The target is a thiol-disulfide isomerase from a bacterium of the FCB group, possibly a single domain of the full protein. The site is a glutamine-rich helix and the loops on either side of it, and the binder is a nanobody.

Target sequence: MVLFFSVSLLGCKSTSDNLSWKENLDEALKTAQLENKTVLVNFTGSDWCIWCKRLNEEVFSKPEFAEYAEKNLVLVKIDFPREKEQTQETKFYNQQLAAQYKIEGYPTIVLLRKDGSQLGVTGYQEGGATSYVQHLQSFK

Starting nanobody: EVQLVESGGGLVQAGGSLRLSCAASGSISDFESMGWYRQAPGKQRVVVASIFSDGDAYYSNSVKGRFTISRDNAKNTVYLQMNSLKPEDTAVYYCWLLLPDSGFYWGQGTQVTVSS

A model of the two together, with the target as the first chain:
Amino acid sequence: MVLFFSVSLLGCKSTSDNLSWKENLDEALKTAQLENKTVLVNFTGSDWCIWCKRLNEEVFSKPEFAEYAEKNLVLVKIDFPREKEQTQETKFYNQQLAAQYKIEGYPTIVLLRKDGSQLGVTGYQEGGATSYVQHLQSFK
Amino acid sequence: EVQLVESGGGLVQAGGSLRLSCAASGSISDFESMGWYRQAPGKQRVVVASIFSDGDAYYSNSVKGRFTISRDNAKNTVYLQMNSLKPEDTAVYYCWLLLPDSGFYWGQGTQVTVSS
């Protein structure tokens, strides 16, 4: 008797599975220039930061965000984990960006124009993905 | 609340040395790293050196071999020994403290001026 329990694939692969989170800002800015997009930089503590986890669950994992991001954003994740391993080179690179933008808390979302100029800074917002997309759109 | 106080900056001739200190005041139960960045007028903030809680140190290429970061656990203090100073090292030097539960704390800065 062979029981194949289908791995629970409830629903389609979310469009969040198709989102590419880069780890290099220079690479992201080049892509943003070519594709005429805004850069969203997510300064996060992926394995400890409660508000970062909530932002991911309530916004970044949702189809509404993925649809917006695919057309309008180049995504960058700058992670400061407690337990997940990173090379010392990656940690040092991330510290450089934290210093550059003087990051004071998590999550911090920095929006950059394709030329690298700062469009805005924000963080966690209640209201879910549709509301958060509208919030991001409010930055000029 | 944690506050960072830098000291040891000043004017020095090229080829000289300075030692910067950064003392963390307040309650620190755990930390990930401490370090130094600098900013010259009109320039970006650039990390110079980082020391992790396990004692591992990392340096920017521009200062490697000339600068040494160290810390005194008993005093919650981080040091930057700057040898063979060059005019391009002229900047305001800021320390930082990274706490895993709170993020970064940034110092107020100390001026270092290297005359030719």
């Amino acid at each position: 008797m062979v029981l194949f329990f289908s791995v629970s694939l409830l629903g389609c692969k979310s469009t969040s599975d198709n989102l590419s989170w880069k780890e290099n800002l220079d690479e992201a800015l080049k892509t943003a220039q070519l594709e005429n997009k805004t850069v969203l930089v997510n300064f996060t503590g992926s394995d400890w930061c409660i508000w970062c986890k909530r932002l991911n669950e309530e916004v970044f994992s949702k189809p509404e965000f993925a649809e917006y991001a695919e057309k309008n954003l180049v995504l960058v994740k700058i992670d400061f984990p407690r337990e997940k391993e990173q090379t010392q080179e990656t940690k040092f690179y991330n510290q450089q960006l934290a210093a550059q933008y003087k990051i004071e808390g998590y999550p911090t979302i920095v929006l950059l124009r394709k030329d690298g100029s700062q469009l805005g800074v924000t963080g966690y917002q209640e209201g879910g993905a549709t509301s958060y997309v509208q919030h991001l759109q409010s930055f000029k | 609340e944690v506050q960072l106080v830098e000291s040891g900056g000043g004017l020095v001739q090229a080829g000289g040395s300075l030692r910067l200190s950064c003392a963390a005041s307040g309650s620190i139960s755990d930390f990930e790293s401490m370090g130094w960045y600098r900013q010259a007028p009109g320039k970006q903030r650039v990390v110079v050196a980082s020391i992790f809680s396990d004692g591992d140190a990392y340096y920017s290429n521009s200062v490697k071999g000339r600068f040494t970061i160290s810390r005194d656990n008993a005093k919650n203090t981080v040091y930057l020994q700057m040898n063979s100073l060059k005019p391009e090292d002229t900047a305001v030097y800021y320390c930082w403290l990274l706490l895993p539960d709170s993020g970064f704390y940034w110092g107020q800065g100390t001026q270092v001026t290297v005359s030719s």

Residues are numbered sequentially along each chain, without an antibody numbering scheme. Every structure here, and every gain or loss in binding, is a computed prediction with no measurement behind it.

On the target, the helix presents residues from Gln88 to Gln100, with Trp48, Phe80, Arg82 and Ile103 in nearby loops. Each round makes a mutation in the template, meaning the best design so far.

In round 1, valine in place of Ser33 gives a predicted interaction that loses strength against the template. This CDR1 serine hydrogen-bonds to target Gln95, whereas valine has no hydroxyl and only grazes it. The missing bond probably contributes, along with framework contacts lost around target Ala98 to Gln100.

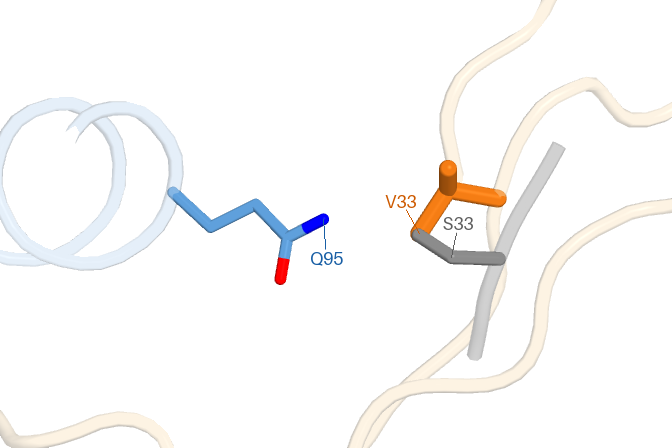
Valine (orange) in place of Ser33 (gray), with target Gln95 in blue. In every panel, a dashed line is a polar contact in that particular model; the text goes by what most predictions agree on, which may be fewer bonds.

The likely effect of valine in place of Phe52, in round 2, is that binding gets much weaker. The CDR2 ring lies against target Gln88, Lys91 and Gln95, and the mutant cannot be placed reliably on the target. Presumably valine is too small to cover that stretch of helix.

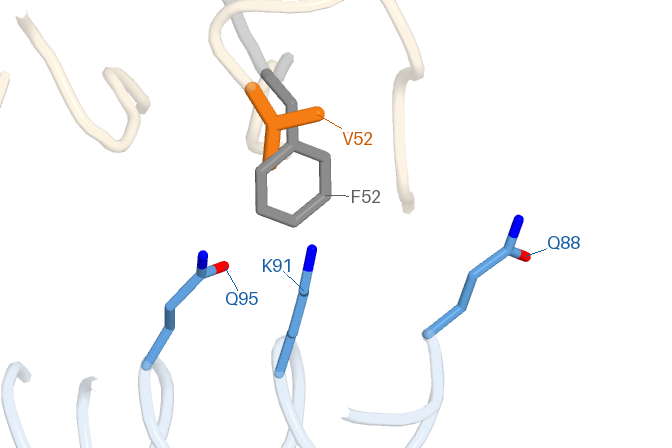
Valine in place of Phe52, with target Gln88, Lys91 and Gln95.

Introduced in round 3, tyrosine in place of Ser33 gives a predicted affinity that is badly compromised. The ring reaches target Phe80 but gives up the hydrogen bond to Gln95, and binder Tyr37 and Ser50 lose packing against the helix. Taken with valine, this suggests that the position suits a small hydrogen-bonding side chain.

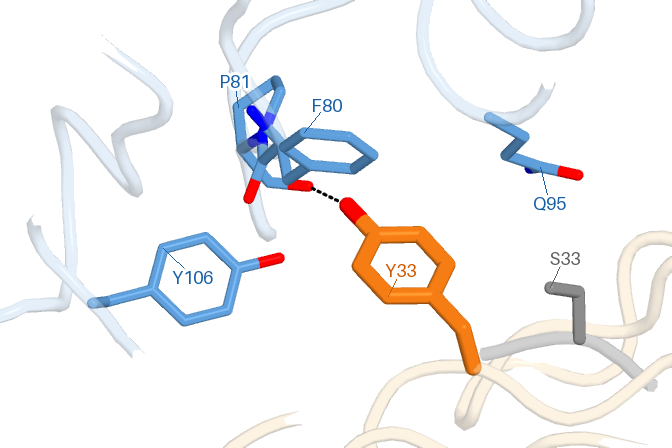
Tyrosine in place of Ser33, with target Phe80, Pro81, Gln95 and Tyr106.

In round 4, isoleucine in place of Phe104 appears in the model to impair binding severely. The CDR3 phenylalanine rests on target Phe80 and Ala98, while isoleucine meets target Ile103 instead. Binder Arg45 and Trp106 also lose hydrogen bonds to the target backbone, so the flat ring may help seat this whole edge of the interface.

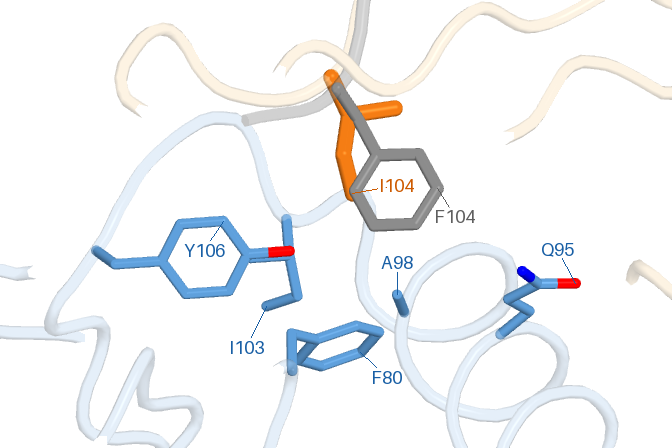
Isoleucine in place of Phe104, with target Phe80, Gln95, Ala98, Ile103 and Tyr106.

Glutamine in place of Ser50, applied in round 5, is predicted to yield a looser binder. Like the CDR2 serine, it touches target Phe92 and hydrogen-bonds to Gln95, and it even adds packing on the latter. However, framework Tyr37, Arg45 and Val47 each lose a contact with the helix, as though the longer side chain props the surfaces apart.

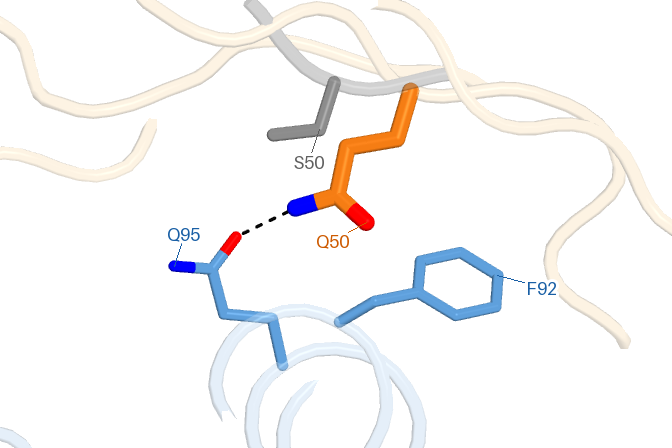
Glutamine in place of Ser50, with target Phe92 and Gln95.

Round 6 looks at arginine in place of Pro100, and the predicted call is enhanced binding. The CDR3 proline hardly reaches target Arg82, but arginine lies against it, as arginines can despite their shared charge. The salt bridge to target Arg82 also passes from binder Asp101 to Asp30, and either change could account for the gain. This variant becomes the template.

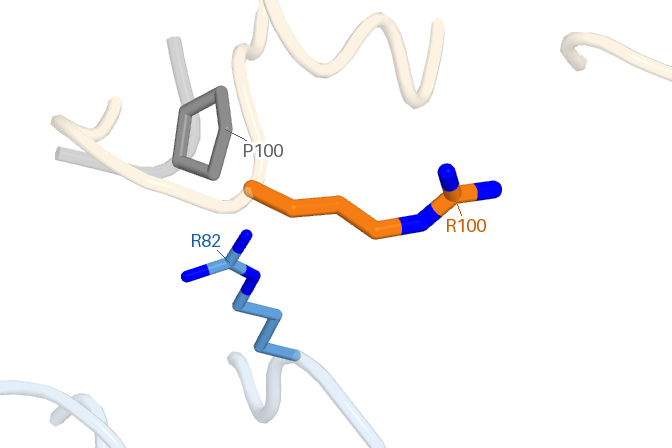
Arginine in place of Pro100, with target Arg82.

With lysine in place of Ser50, in round 7, the modelled interaction loses a great deal of strength against the template. No dependable arrangement of the complex emerges. A long, charged side chain is probably hard to bury where serine fits against target Phe92 and Gln95.

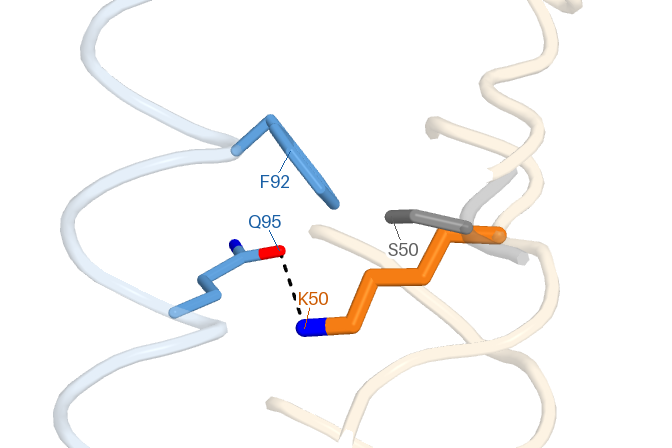
Lysine in place of Ser50, with target Phe92 and Gln95.

In round 8, the expected effect of tryptophan in place of Asp101 is much weaker binding. In the template, this CDR3 aspartate only brushes target Trp48. Tryptophan gains packing and a backbone hydrogen bond with target Arg82, but binder Asp30 and Arg100 both lose hold of that residue, and binder Arg45 loses a hydrogen bond to the helix. The new contacts seem to displace more useful ones.

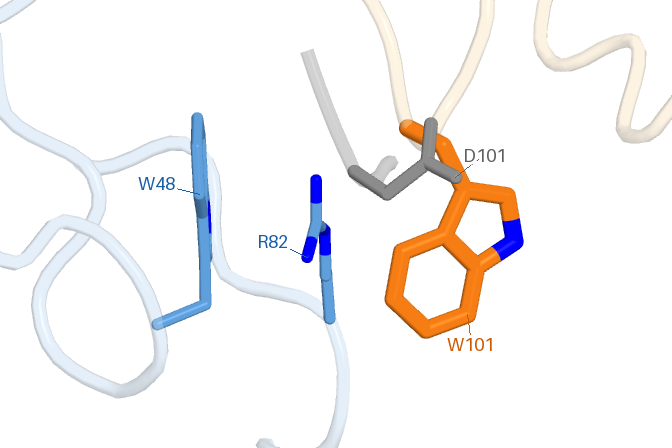
Tryptophan in place of Asp101, with target Trp48 and Arg82.

Serine in place of Asp54, introduced in round 9, compromises the computed affinity. The CDR2 aspartate hydrogen-bonds to target Gln88, while serine makes no lasting contact, probably because it is too short to span the gap.

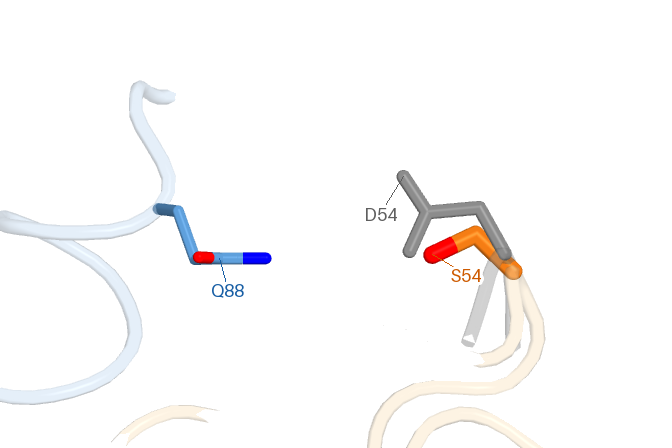
Serine in place of Asp54, with target Gln88.

In round 10, arginine in place of Ser102 appears to improve predicted binding. Both residues merely skim target Trp48 from CDR3, so the contacts do not explain the gain. The mutation joins Arg100 in the template.

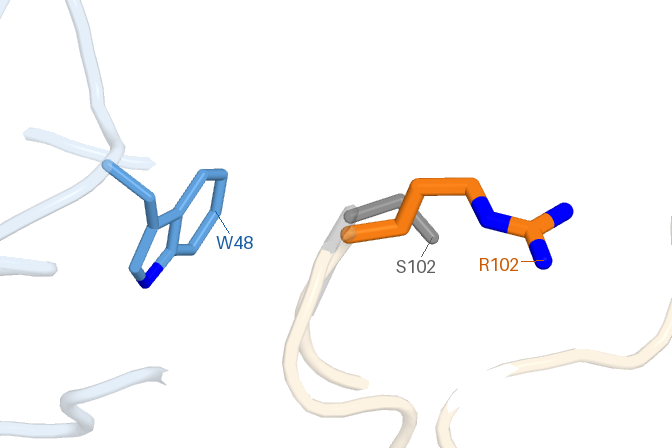
Arginine in place of Ser102, with target Trp48.

Applied in round 11, methionine in place of Tyr58 yields what is predicted to be a tighter binder. Both side chains reach from CDR2 to target Gln88, Glu89 and Phe92, and the gain comes even though binder Phe52 loses its packing on target Gln95. Flexible methionine may follow this surface more closely than a rigid ring, though the contacts cannot confirm that. Met58 is carried forward.

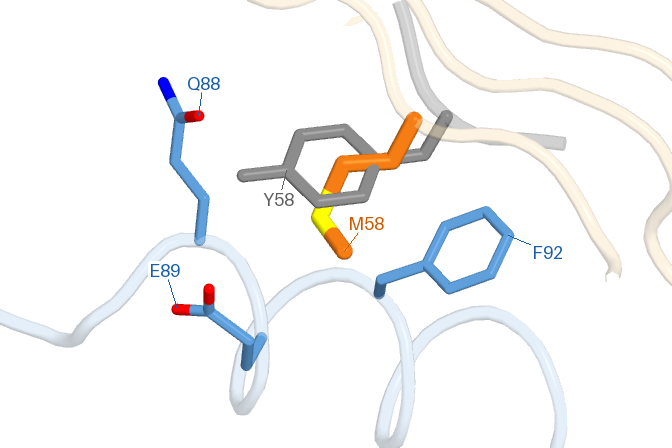
Methionine in place of Tyr58, with target Gln88, Glu89 and Phe92.

Round 12 looks at histidine in place of Glu32, and the prediction is reduced binding. The CDR1 glutamate lies along target Lys91 and forms a salt bridge with it. Histidine, which is mostly neutral, keeps only the packing, so the charge pairing seems to matter.

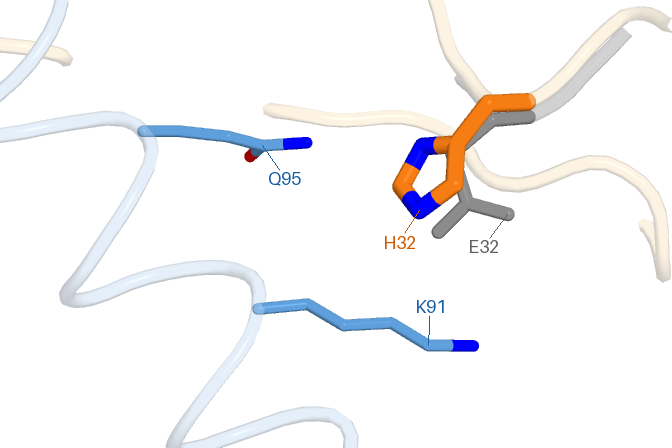
Histidine in place of Glu32, with target Lys91 and Gln95.

With lysine in place of binder Arg102, in round 13, the computed interaction keeps about the strength of the template. Either side chain makes only glancing contact with target Trp48. A long, positive residue may be all this position needs, and the template retains arginine.

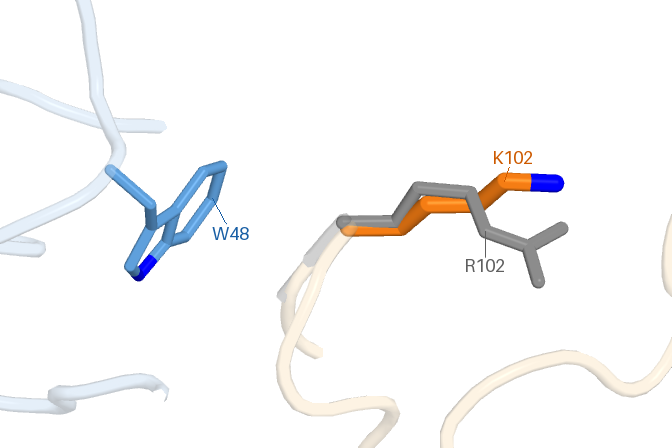
Lysine in place of binder Arg102, with target Trp48.

The likely effect of serine in place of Trp96, in round 14, is that binding gets far weaker. The tryptophan, at the base of CDR3, presses on target Gln95, whereas serine holds no stable contact. Binder Phe52 and Phe104 pick up packing while Glu32 and Arg45 lose some, which suggests that the interface shifts around the space the ring leaves.

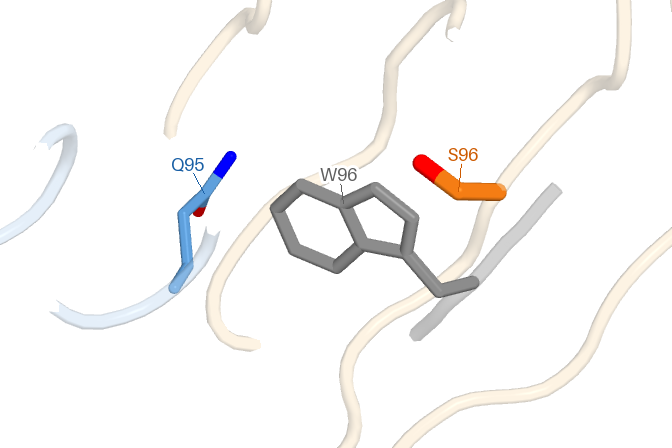
Serine in place of Trp96, with target Gln95.

Introduced in round 15, serine in place of Asp30 leaves the predicted affinity essentially conserved. The salt bridge from CDR1 to target Arg82 disappears and nothing replaces it. That bridge evidently adds little, perhaps because water competes for both charges. Asp30 stays in the template.

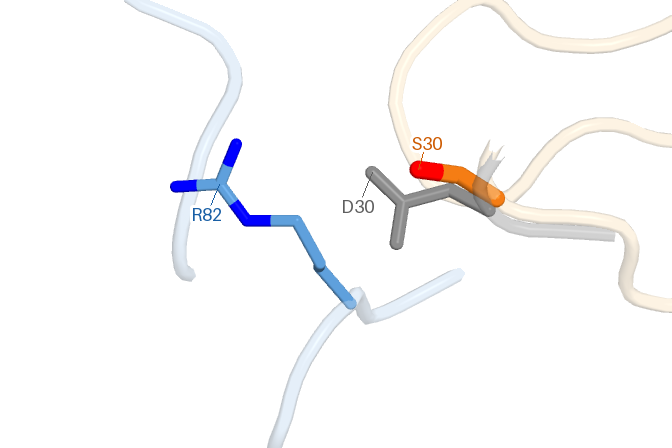
Serine in place of Asp30, with target Arg82.

In round 16, tyrosine in place of Ser50 appears in the model to impair binding greatly. Serine fits against target Phe92 and Gln95, but with tyrosine the nanobody finds no convincing position on the target. Glutamine, lysine and tyrosine differ in chemistry yet are all larger than serine, so lack of room is the simplest reading.

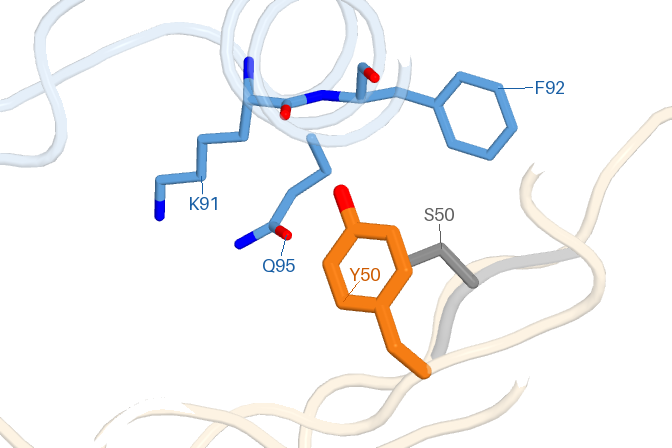
Tyrosine in place of Ser50, with target Lys91, Phe92 and Gln95.

The best design is the template from round 11, with methionine in place of Tyr58 and arginine in place of both Pro100 and Ser102. It is predicted to bind far better than the starting nanobody, and its interface is modelled with confidence.

Final sequence: EVQLVESGGGLVQAGGSLRLSCAASGSISDFESMGWYRQAPGKQRVVVASIFSDGDAMYSNSVKGRFTISRDNAKNTVYLQMNSLKPEDTAVYYCWLLLRDRGFYWGQGTQVTVSS

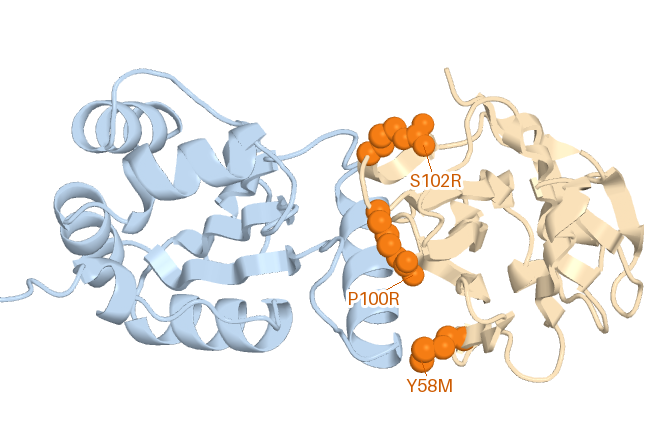
The final complex, with the target in pale blue, the binder in pale orange and the side chains that differ from the start as orange spheres.

For this target, the predictions favor a binder that surrounds the helix near Gln95 with both small polar and large aromatic side chains. Binder Ser33 and Ser50 supply hydrogen bonds to that glutamine, while the rings of Phe52, Trp96 and Phe104 cover the helix and the adjoining target Phe80. Acidic residues are favored at binder positions 32 and 54, facing target Lys91 and Gln88, whereas the acid at position 30 seems dispensable. The predicted gains lie around this core, with methionine at binder position 58, arginine at 100 against target Arg82, and arginine or lysine at 102.

The predictions argue against enlarging either serine, trading those three rings for smaller side chains, or putting tryptophan at binder position 101. They also caution against judging a mutation by its new contacts alone, since a side chain that touches more of the target can cost contacts elsewhere in the interface.